# Changing a nanobody against a bacterial Ig domain-containing protein

The target was a bacterial Ig domain-containing protein from the Parcubacteria group.

Target sequence: MPFFRAALIALLTLAGSYTLFETHAVLVGPELVIDSPQNGTTTADGFVAVTGHVARVVAFSIDGKTILPDKNGSFSETLVLPRGGSILTLRAADRFGHTVTKSRTIFAR

Starting nanobody, numbered sequentially along the chain: EVQLVESGGGLVQAGGSLRLFCAASGFTVSDYSTAWLRQAPGKRREWVALIYTDGGTNYADSVKDRFTISRDNAKNTVSLQMNSLKPEDTAIYFCARVEGRFLGLWGQGTQVTVSS

A model of the two together, with the target as the first chain:
């Protein structure tokens, strides 16, 4: 029955390909890129634009507030900082529970 | 029933002046920093001015020296005096209460149109 062997090989190939794809997703983890602000920035005003993008995330937050990226994974949020030094903490998590956390220290004059 | 209500918008010729008001109800305006933002058609919402609880102020570079934010604690309002208006100042202007590091409570907005 040669077509049974071909069908079995096709099923095993599809299963193997799916397994490799899922294993790669687990190993790569979530991505968080911050385009602005840069760490150590001094601002002359109390507003800071927090921009960048995420990939492979199901949860994303800035200072504990949940943020919804756009369809391309981009985010753009305007925050208001008190005068003096502040630490902004961005956290993203993938569907497997892996997290990435990045911080930015900003000084508002 | 905590809210902000903007008023004072309208049509003005370039070079003219307009004063916007942001009336707070359900909370004391001096307990929070207050921001003015604006959104022009087809553009992203941008910040304009900020007044801190201690009375300090900050302005976007595009409006510095032309706009003045102030707070009247007796009337529980924040105002934005806009002088030397330009057509690029045309936008819907919003006031917002700062809650932590985020803009929380928003008003409905008031339209400002500057004709050439």
């Amino acid at each position: 029955m040669p077509f049974f062997r071909a069908a079995l090989i096709a099923l095993l190939t599809l299963a193997g390909s799916y397994t490799l794809f899922e294993t790669h997703a687990v190993l790569v983890g979530p991505e968080l890129v911050i385009d602005s602000p840069q760490n150590g920035t001094t601002t002359a005003d109390g507003f800071v634009a927090v921009t960048g993008h995420v990939a492979r995330v199901v949860a994303f937050s800035i200072d504990g507030k949940t943020i919804l990226p756009d369809k391309n994974g981009s985010f753009s949020e305007t925050l208001v900082l008190p005068r003096g030094g502040s630490i902004l903490t961005l956290r993203a998590a993938d569907r497997f529970g892996h997290t990435v956390t990045k911080s930015r220290t900003i000084f508002a004059r | 029933e905590v809210q902000l209500v903007e008023s004072g918008g309208g049509l003005v010729q370039a070079g003219g002046s307009l004063r916007l008001f942001c009336a707070a109800s359900g909370f004391t305006v001096s307990d929070y920093s207050t921001a003015w933002l604006r959104q022009a058609p087809g553009k992203r919402r941008e910040w304009v001015a900020l007044i801190y609880t201690d009375g300090g102020t900050n302005y976007a570079d595009s409006v510095k020296d032309r706009f003045t934010i102030s707070r009247d604690n007796a009337k529980n309002t924040v105002s934005l005096q806009m002088n030397s208006l330009k057509p690029e100042d045309t936008a819907i202007y919003f006031c917002a209460r700062v809650e932590g590091r985020f803009l929380g409570l928003w008003g409905q907005g008031t339209q400002v149109t500057v004709s050439s």

All structures and binding outcomes described here were computed, not measured.

## Round 1: Tyr52→Arg

Tyr52, in the binder's CDR2 loop, rested against the target's Arg83. Tyr52→Arg left the nanobody a stronger predicted binder, and this variant became the current lead.

Arg52 hydrogen-bonded to the backbone of target Leu81 and lay against Pro82 and Arg83. Binder Thr57 and Asn58 also gained hydrogen bonds, to target Arg83 and Ala44 respectively. These additions probably outweighed the repulsion between the two arginines.

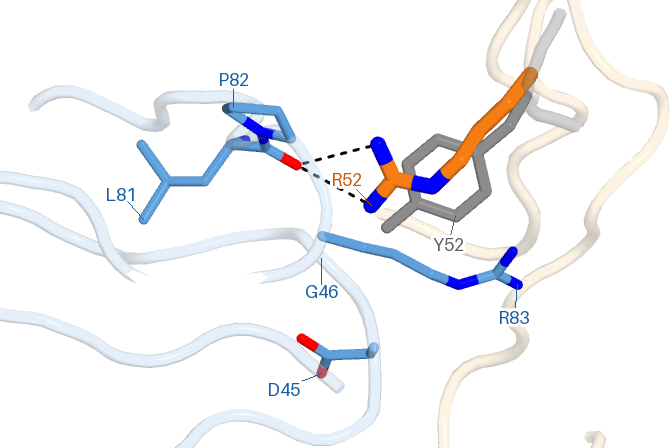
Tyr52→Arg near target Leu81, Pro82 and Arg83, with the old side chain gray, the new one orange and target residues blue. Here and below, any dashes link polar atoms that lie close in one sampled model; the text follows the consensus of the predictions, so the two can differ.

## Round 2: Leu50→Trp and Phe102→Tyr

Leu50 in CDR2 touched target Phe47 and Val80, while Phe102 in CDR3 touched target Ile62, Lys65 and Leu79. Under Leu50→Trp and Phe102→Tyr, predicted binding was far worse than for the current lead.

The variant could not be placed reliably on the target. Either larger side chain may have crowded a close-fitting hydrophobic contact.

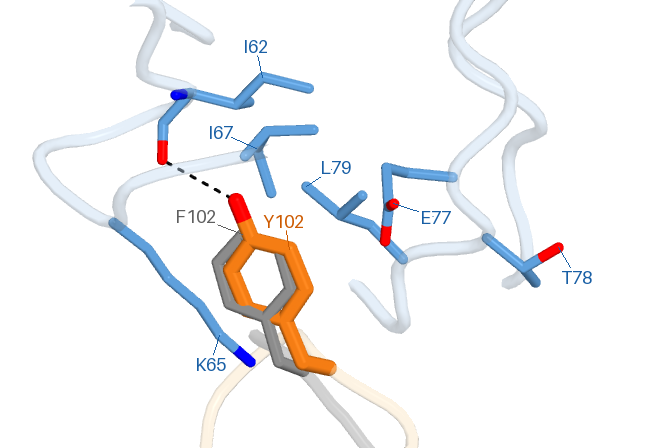
Phe102→Tyr beside target Ile62, Lys65 and Leu79.

## Round 3: Ser33→Tyr

Ser33 in CDR1 had no lasting contact with the target. With Ser33→Tyr, the binder's predicted hold was essentially unchanged, so the current lead kept serine.

Tyr33 reached target Val80, but binder Arg52 lost its contact with target Pro82. The gain and the loss may have cancelled out.

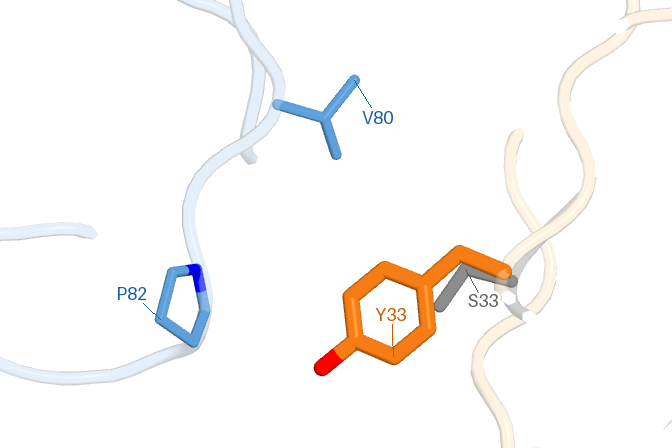
Ser33→Tyr with target Val80 and Pro82.

## Round 4: Asn58→Tyr and Phe102→Ile

Asn58 in CDR2 hydrogen-bonded to the backbone of target Ala44 and touched Asp45; binder Phe102 sat against target Ile62, Lys65 and Leu79. In short, Asn58→Tyr with Phe102→Ile was predicted to bind far worse.

No trustworthy bound arrangement emerged. Losing the amide's hydrogen bond or the flat ring at 102 could have been responsible, but the pair did not separate these possibilities.

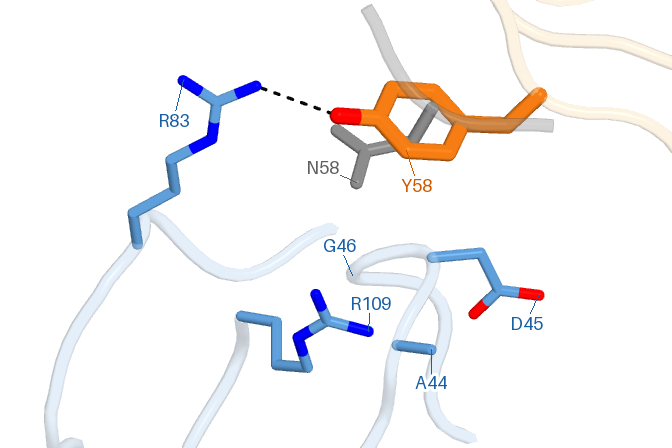
Asn58→Tyr near target Ala44, Asp45 and Arg83.

## Round 5: Leu50→Lys and Arg101→Trp

Binder Leu50 lay against target Phe47 and Val80. Arg101 in CDR3 formed a salt bridge with target Asp63, touched Leu79, Leu81 and Leu88, and hydrogen-bonded to the backbones of Val80 and Ile87. Leu50→Lys and Arg101→Trp left the nanobody a much weaker binder in the prediction.

The modelled complex was too uncertain to read contacts from. Burying lysine's charge against hydrophobic residues was one plausible cost, and tryptophan's bulk another.

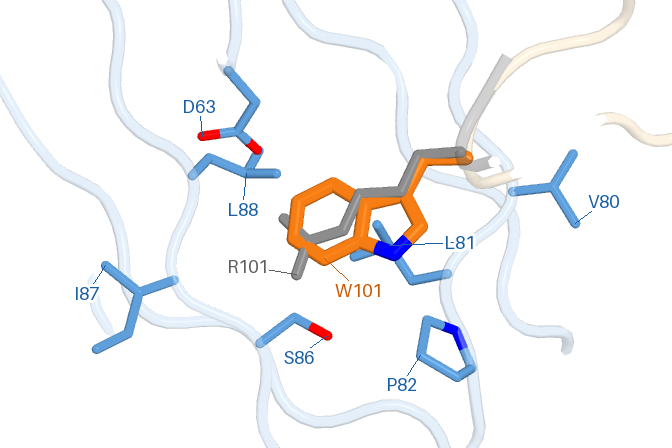
Arg101→Trp among target Asp63, Val80, Leu81 and Leu88.

## Round 6: Asn58→His and Leu103→Phe

Binder Asn58 met target Ala44 and Asp45, and Leu103 in CDR3 touched only target Val80. Under Asn58→His and Leu103→Phe, computed binding was better, and both changes entered the current lead.

His58 preserved asparagine's contacts, while Phe103 spread across target Phe47, Thr78 and Val80. Binder Asp54 gained a salt bridge with target Arg83, although Thr57 lost its hydrogen bond there and Arg52 drew away from target Pro82. The ring's wider reach was a plausible benefit, but neither change was tested alone.

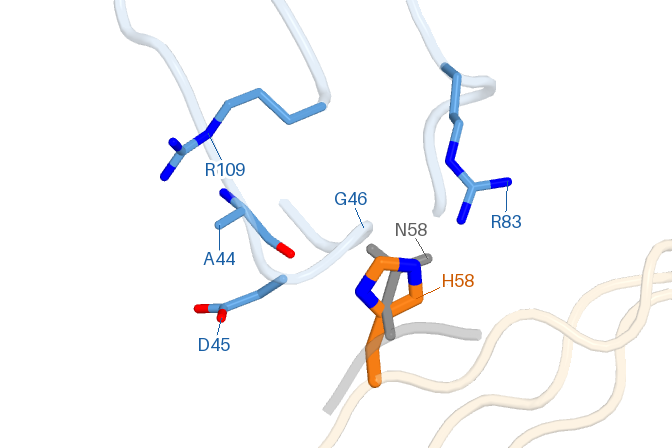
Asn58→His beside target Ala44, Asp45 and Arg83.

## Round 7: Asp31→Ser and Ser33→Tyr

Neither Asp31 nor Ser33, both in CDR1, touched the target consistently. With Asp31→Ser and Ser33→Tyr, the predicted hold loosened relative to the current lead.

Ser31 made no lasting contact, and Tyr33 again reached target Val80. These contacts did not explain the decline.

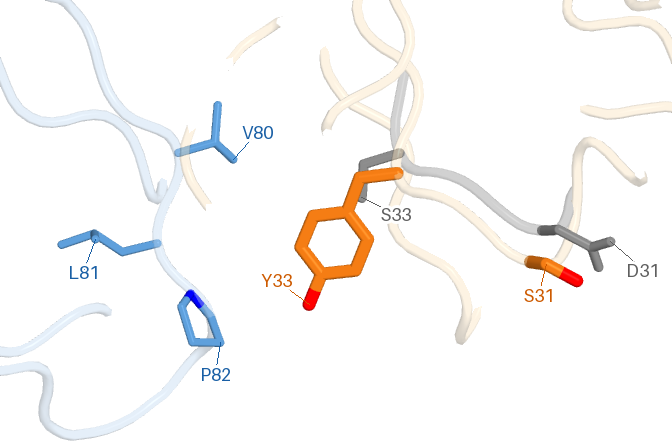
Asp31→Ser and Ser33→Tyr with target Val80, Leu81 and Pro82.

## Round 8: Ala35→Arg and Arg101→Tyr

Ala35 in CDR1 touched target Phe47, and binder Arg101 paired with target Asp63 amid Leu79, Leu81 and Leu88. Modelled with the target, the variant carrying Ala35→Arg and Arg101→Tyr appeared to be a far weaker binder.

It found no dependable position on the target. A long, charged arginine may not have fitted alanine's small space, though tyrosine at 101 could also have contributed.

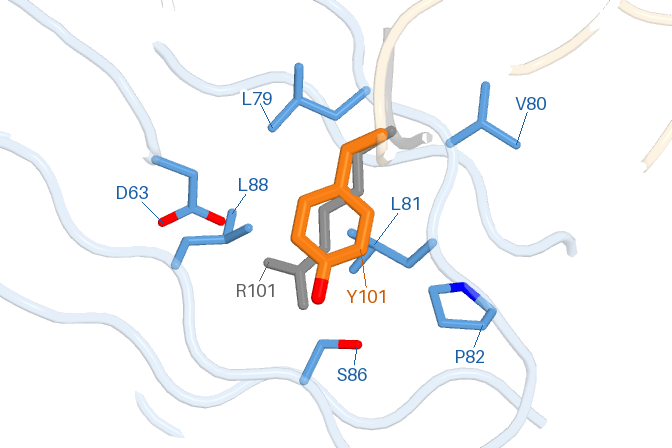
Arg101→Tyr near target Asp63, Leu79, Leu81 and Leu88.

## Round 9: Gly100→Tyr and Phe103→Tyr

In CDR3, Gly100 grazed target Val80, and Phe103 covered target Phe47, Thr78 and Val80. The prediction for Gly100→Tyr with Phe103→Tyr came down to much worse binding.

Tyr100 only brushed target Asp63, and Tyr103 retained Val80 alone. The added hydroxyl at 103 may have suited this largely hydrophobic patch poorly, or the loop may have needed glycine's flexibility.

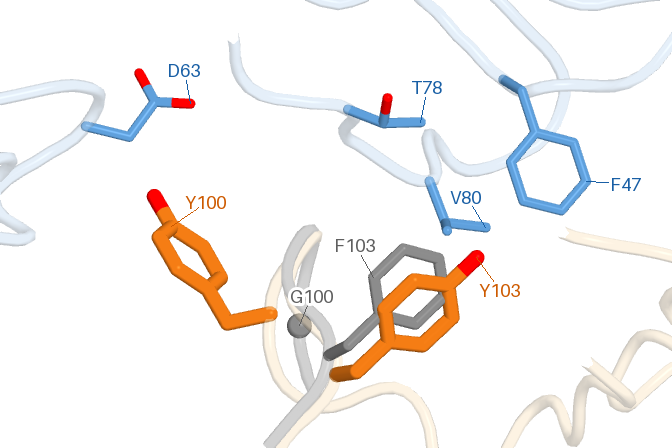
Gly100→Tyr and Phe103→Tyr with target Phe47, Asp63, Thr78 and Val80.

## Round 10: Asp54→Glu and Phe102→Asp

Asp54 in CDR2 formed a salt bridge with target Arg83, while binder Phe102 leaned on target Ile62, Lys65 and Leu79. Asp54→Glu and Phe102→Asp left the nanobody a far weaker predicted binder.

No reliable complex was obtained. Glutamate preserved the charge at 54, so suspicion fell more on placing a carboxylate against isoleucine and leucine, although that change was not isolated.

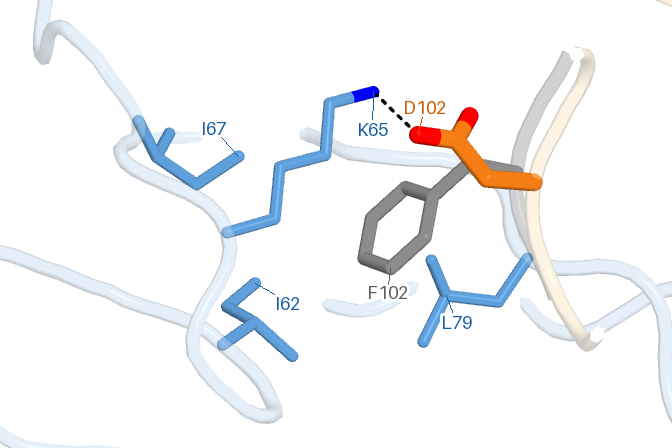
Phe102→Asp beside target Ile62, Lys65, Ile67 and Leu79.

## Round 11: Phe102→Leu

The ring of binder Phe102 contacted target Ile62, Lys65 and Leu79. Under Phe102→Leu, binding was predicted to be far worse.

Leu102 kept Lys65 and Leu79 but missed Ile62. Its neighbours suffered too: Arg101 lost target Leu79 and Phe103 lost target Thr78. A new hydrogen bond from binder His58 to the backbone of target Asp45 did not compensate. Hydrophobicity alone was apparently insufficient, and the ring's size and shape probably helped seat the loop.

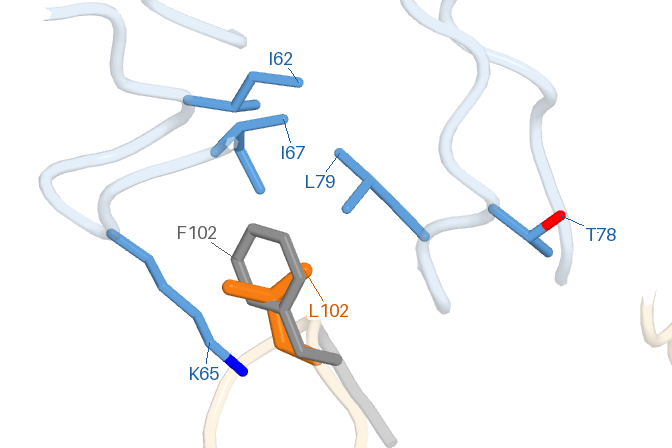
Phe102→Leu with target Ile62, Lys65, Thr78 and Leu79.

## Round 12: Arg101→Asn and Phe103→Leu

Binder Arg101 engaged target Asp63 and the nearby leucines, and Phe103 spanned target Phe47, Thr78 and Val80. With Arg101→Asn and Phe103→Leu, the modelled hold on the target loosened.

Asn101 kept only the backbone hydrogen bond with target Val80 and contact with Leu81, while Leu103 reached just Val80. Reduced hydrophobic contact at either position could have accounted for the loss.

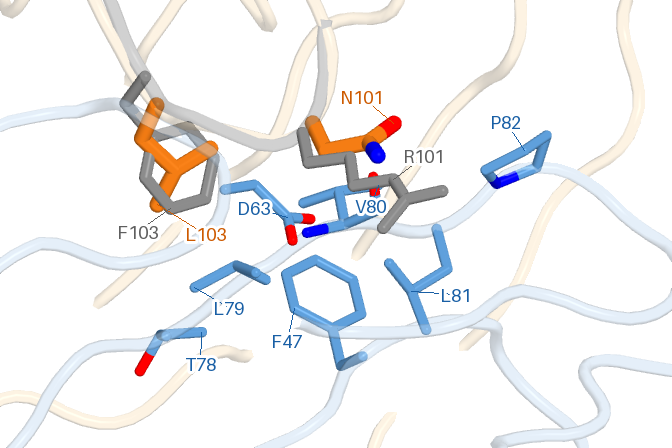
Arg101→Asn and Phe103→Leu near target Phe47, Asp63, Val80 and Leu81.

## Round 13: Phe102→Ser

In the current lead, Phe102 still lay against target Ile62, Lys65 and Leu79. The Phe102→Ser variant, modelled in complex with the target, seemed a much weaker binder.

Ser102 merely skimmed Lys65. Binder Arg101 and Phe103 again lost target Leu79 and Thr78 respectively, although framework Trp47 picked up Thr78. The repeated losses suggested that Phe102 supported its neighbours as well as making its own contacts.

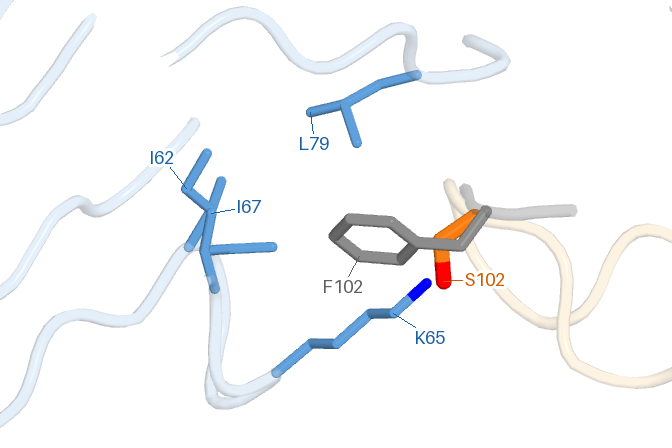
Phe102→Ser beside target Ile62, Lys65 and Leu79.

## Round 14: Ala35→Phe and Leu50→Val

Binder Ala35 and Leu50 both touched target Phe47, and Leu50 also met Val80. In brief, Ala35→Phe with Leu50→Val was expected to bind far worse.

The binder's placement was left unresolved. Enlarging one side chain while shrinking the other kept the surface hydrophobic but probably spoiled its fit around Phe47.

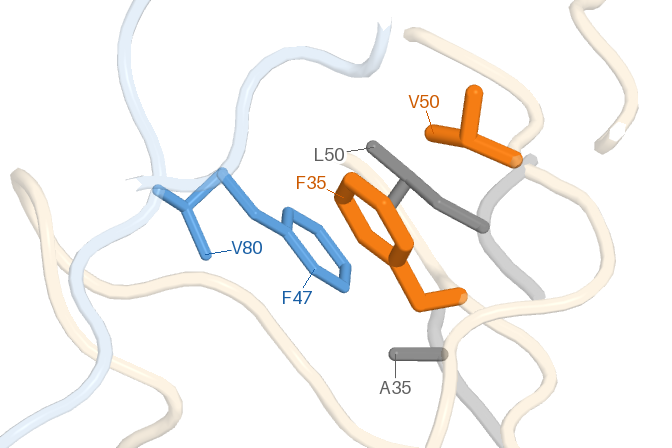
Ala35→Phe and Leu50→Val with target Phe47 and Val80.

## Round 15: Arg101→Val

Binder Arg101 made its salt bridge with target Asp63, touched Leu79, Leu81 and Leu88, and bonded to the backbones of Val80 and Ile87. Arg101→Val left the nanobody about as good a predicted binder, and the current lead stayed as it was.

Val101 lay against target Leu79, Val80 and Leu81 and kept the backbone hydrogen bond with Val80, while binder Phe103 lost target Thr78. The salt bridge thus seemed dispensable when a compact hydrophobic residue took arginine's place.

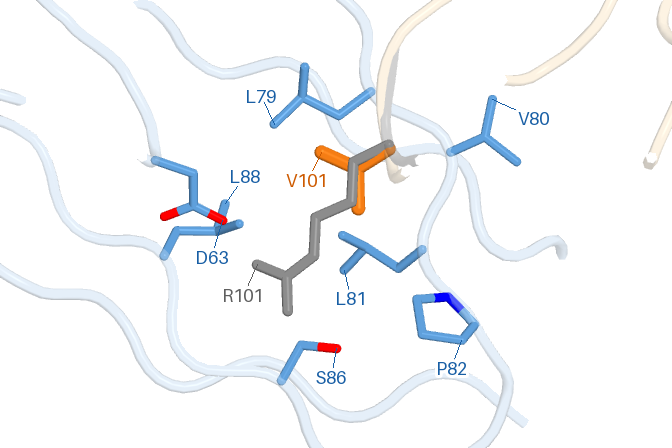
Arg101→Val among target Asp63, Leu79, Val80 and Leu81.

## Round 16: His58→Arg and Gly100→Leu

Binder His58 hydrogen-bonded to the backbone of target Ala44 and touched Asp45, while Gly100 lightly contacted target Val80. Under His58→Arg and Gly100→Leu, computed binding was worse.

Arg58 kept histidine's contacts and added a hydrogen bond to the backbone of target Arg109, but came close to the positive Arg83. Leu100 had no stable contact. Charge repulsion or the loss of glycine's flexibility may have outweighed the new bond.

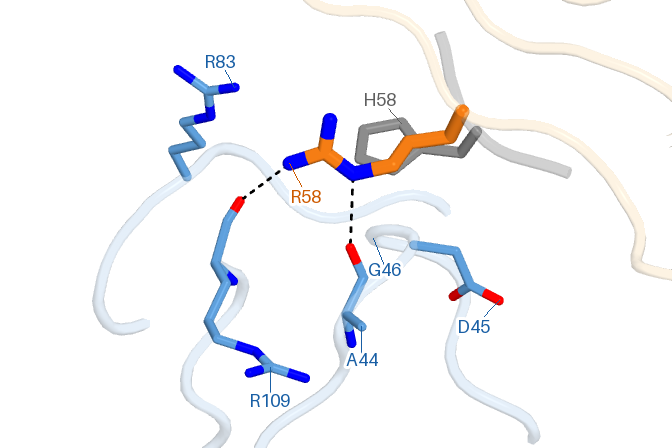
His58→Arg near target Ala44, Asp45, Arg83 and Arg109.

## Round 17: His58→Asn and Phe103→Val

Binder His58 sat at target Ala44 and Asp45, and Phe103 lay across target Phe47, Thr78 and Val80. With His58→Asn and Phe103→Val, the binder's predicted hold loosened.

Asn58 made the same contacts as histidine, whereas Val103 scarcely reached Val80. The smaller side chain at 103 was therefore the likelier cause, though the pair could not establish it.

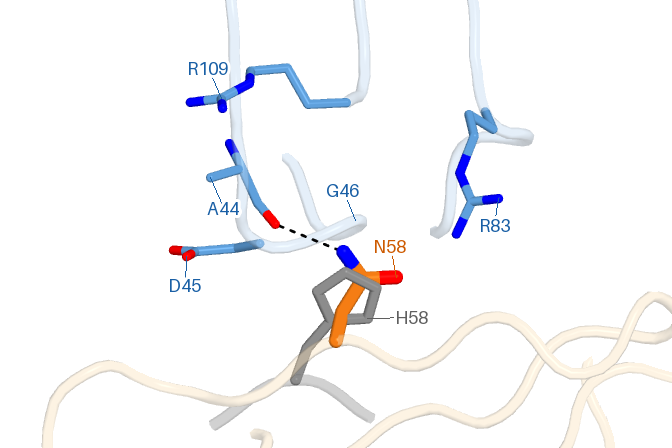
His58→Asn beside target Ala44 and Asp45.

## Round 18: Arg101→Ile and Gly104→Asp

In CDR3, Arg101 engaged target Asp63, the nearby leucines and the backbones of Val80 and Ile87, while Gly104 had no persistent contact. Modelled with the target, the variant carrying Arg101→Ile and Gly104→Asp appeared to be a stronger binder, and it became the current lead.

Ile101 touched target Asp63, Val80 and Leu81 and kept the backbone hydrogen bond with Val80. Asp104 made no lasting contact. Isoleucine, like valine, favors an extended backbone and may have suited this pairing. However, valine had brought no gain, and an indirect effect of Asp104 remained possible.

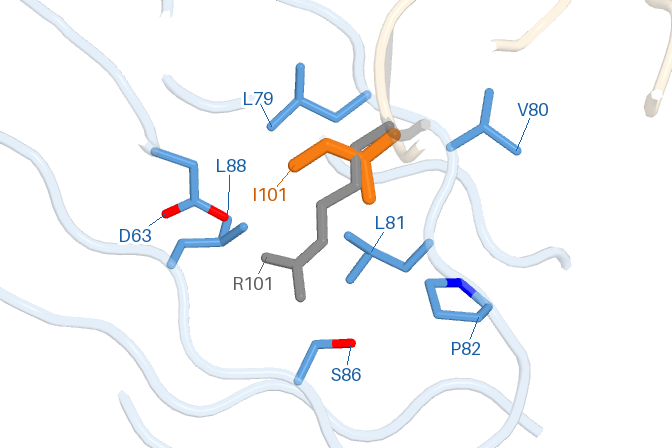
Arg101→Ile among target Asp63, Val80 and Leu81.

## The resulting design

The best design carried Tyr52→Arg, Asn58→His, Arg101→Ile, Leu103→Phe and Gly104→Asp. It was predicted to bind far better than the starting nanobody, and its interface was modelled with moderate confidence.

Final sequence: EVQLVESGGGLVQAGGSLRLFCAASGFTVSDYSTAWLRQAPGKRREWVALIRTDGGTHYADSVKDRFTISRDNAKNTVSLQMNSLKPEDTAIYFCARVEGIFFDLWGQGTQVTVSS

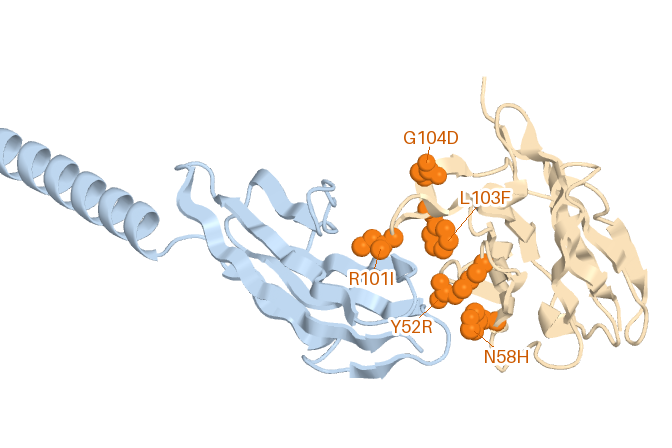
The final complex, with the target pale blue, the binder pale orange and side chains that differ from the start as orange spheres.

## What this target wants from a binder

The predictions favored a hydrophobic core around target Phe47, Leu79 and Val80. In the binder's CDR3, that meant phenylalanine at 102, phenylalanine at 103, and a residue at 101 that kept the backbone hydrogen bond with Val80. Arginine and valine served about equally at 101, and isoleucine together with Asp104 did better. Binder Trp47, Leu50 and Val98 completed the core.

At the polar edge, the favored binder residues were Arg52 for the backbone of target Leu81, Asp54 for target Arg83, and His58 beside target Asp45.

The clearest thing to avoid was replacing Phe102, even with leucine. Designs also fared worse with changes at binder Ala35, Leu50 or Gly100, large aromatics at 101, or smaller or more polar residues at 103, though all of these came in pairs. Extra contact from tyrosine at 33 offered no predicted benefit.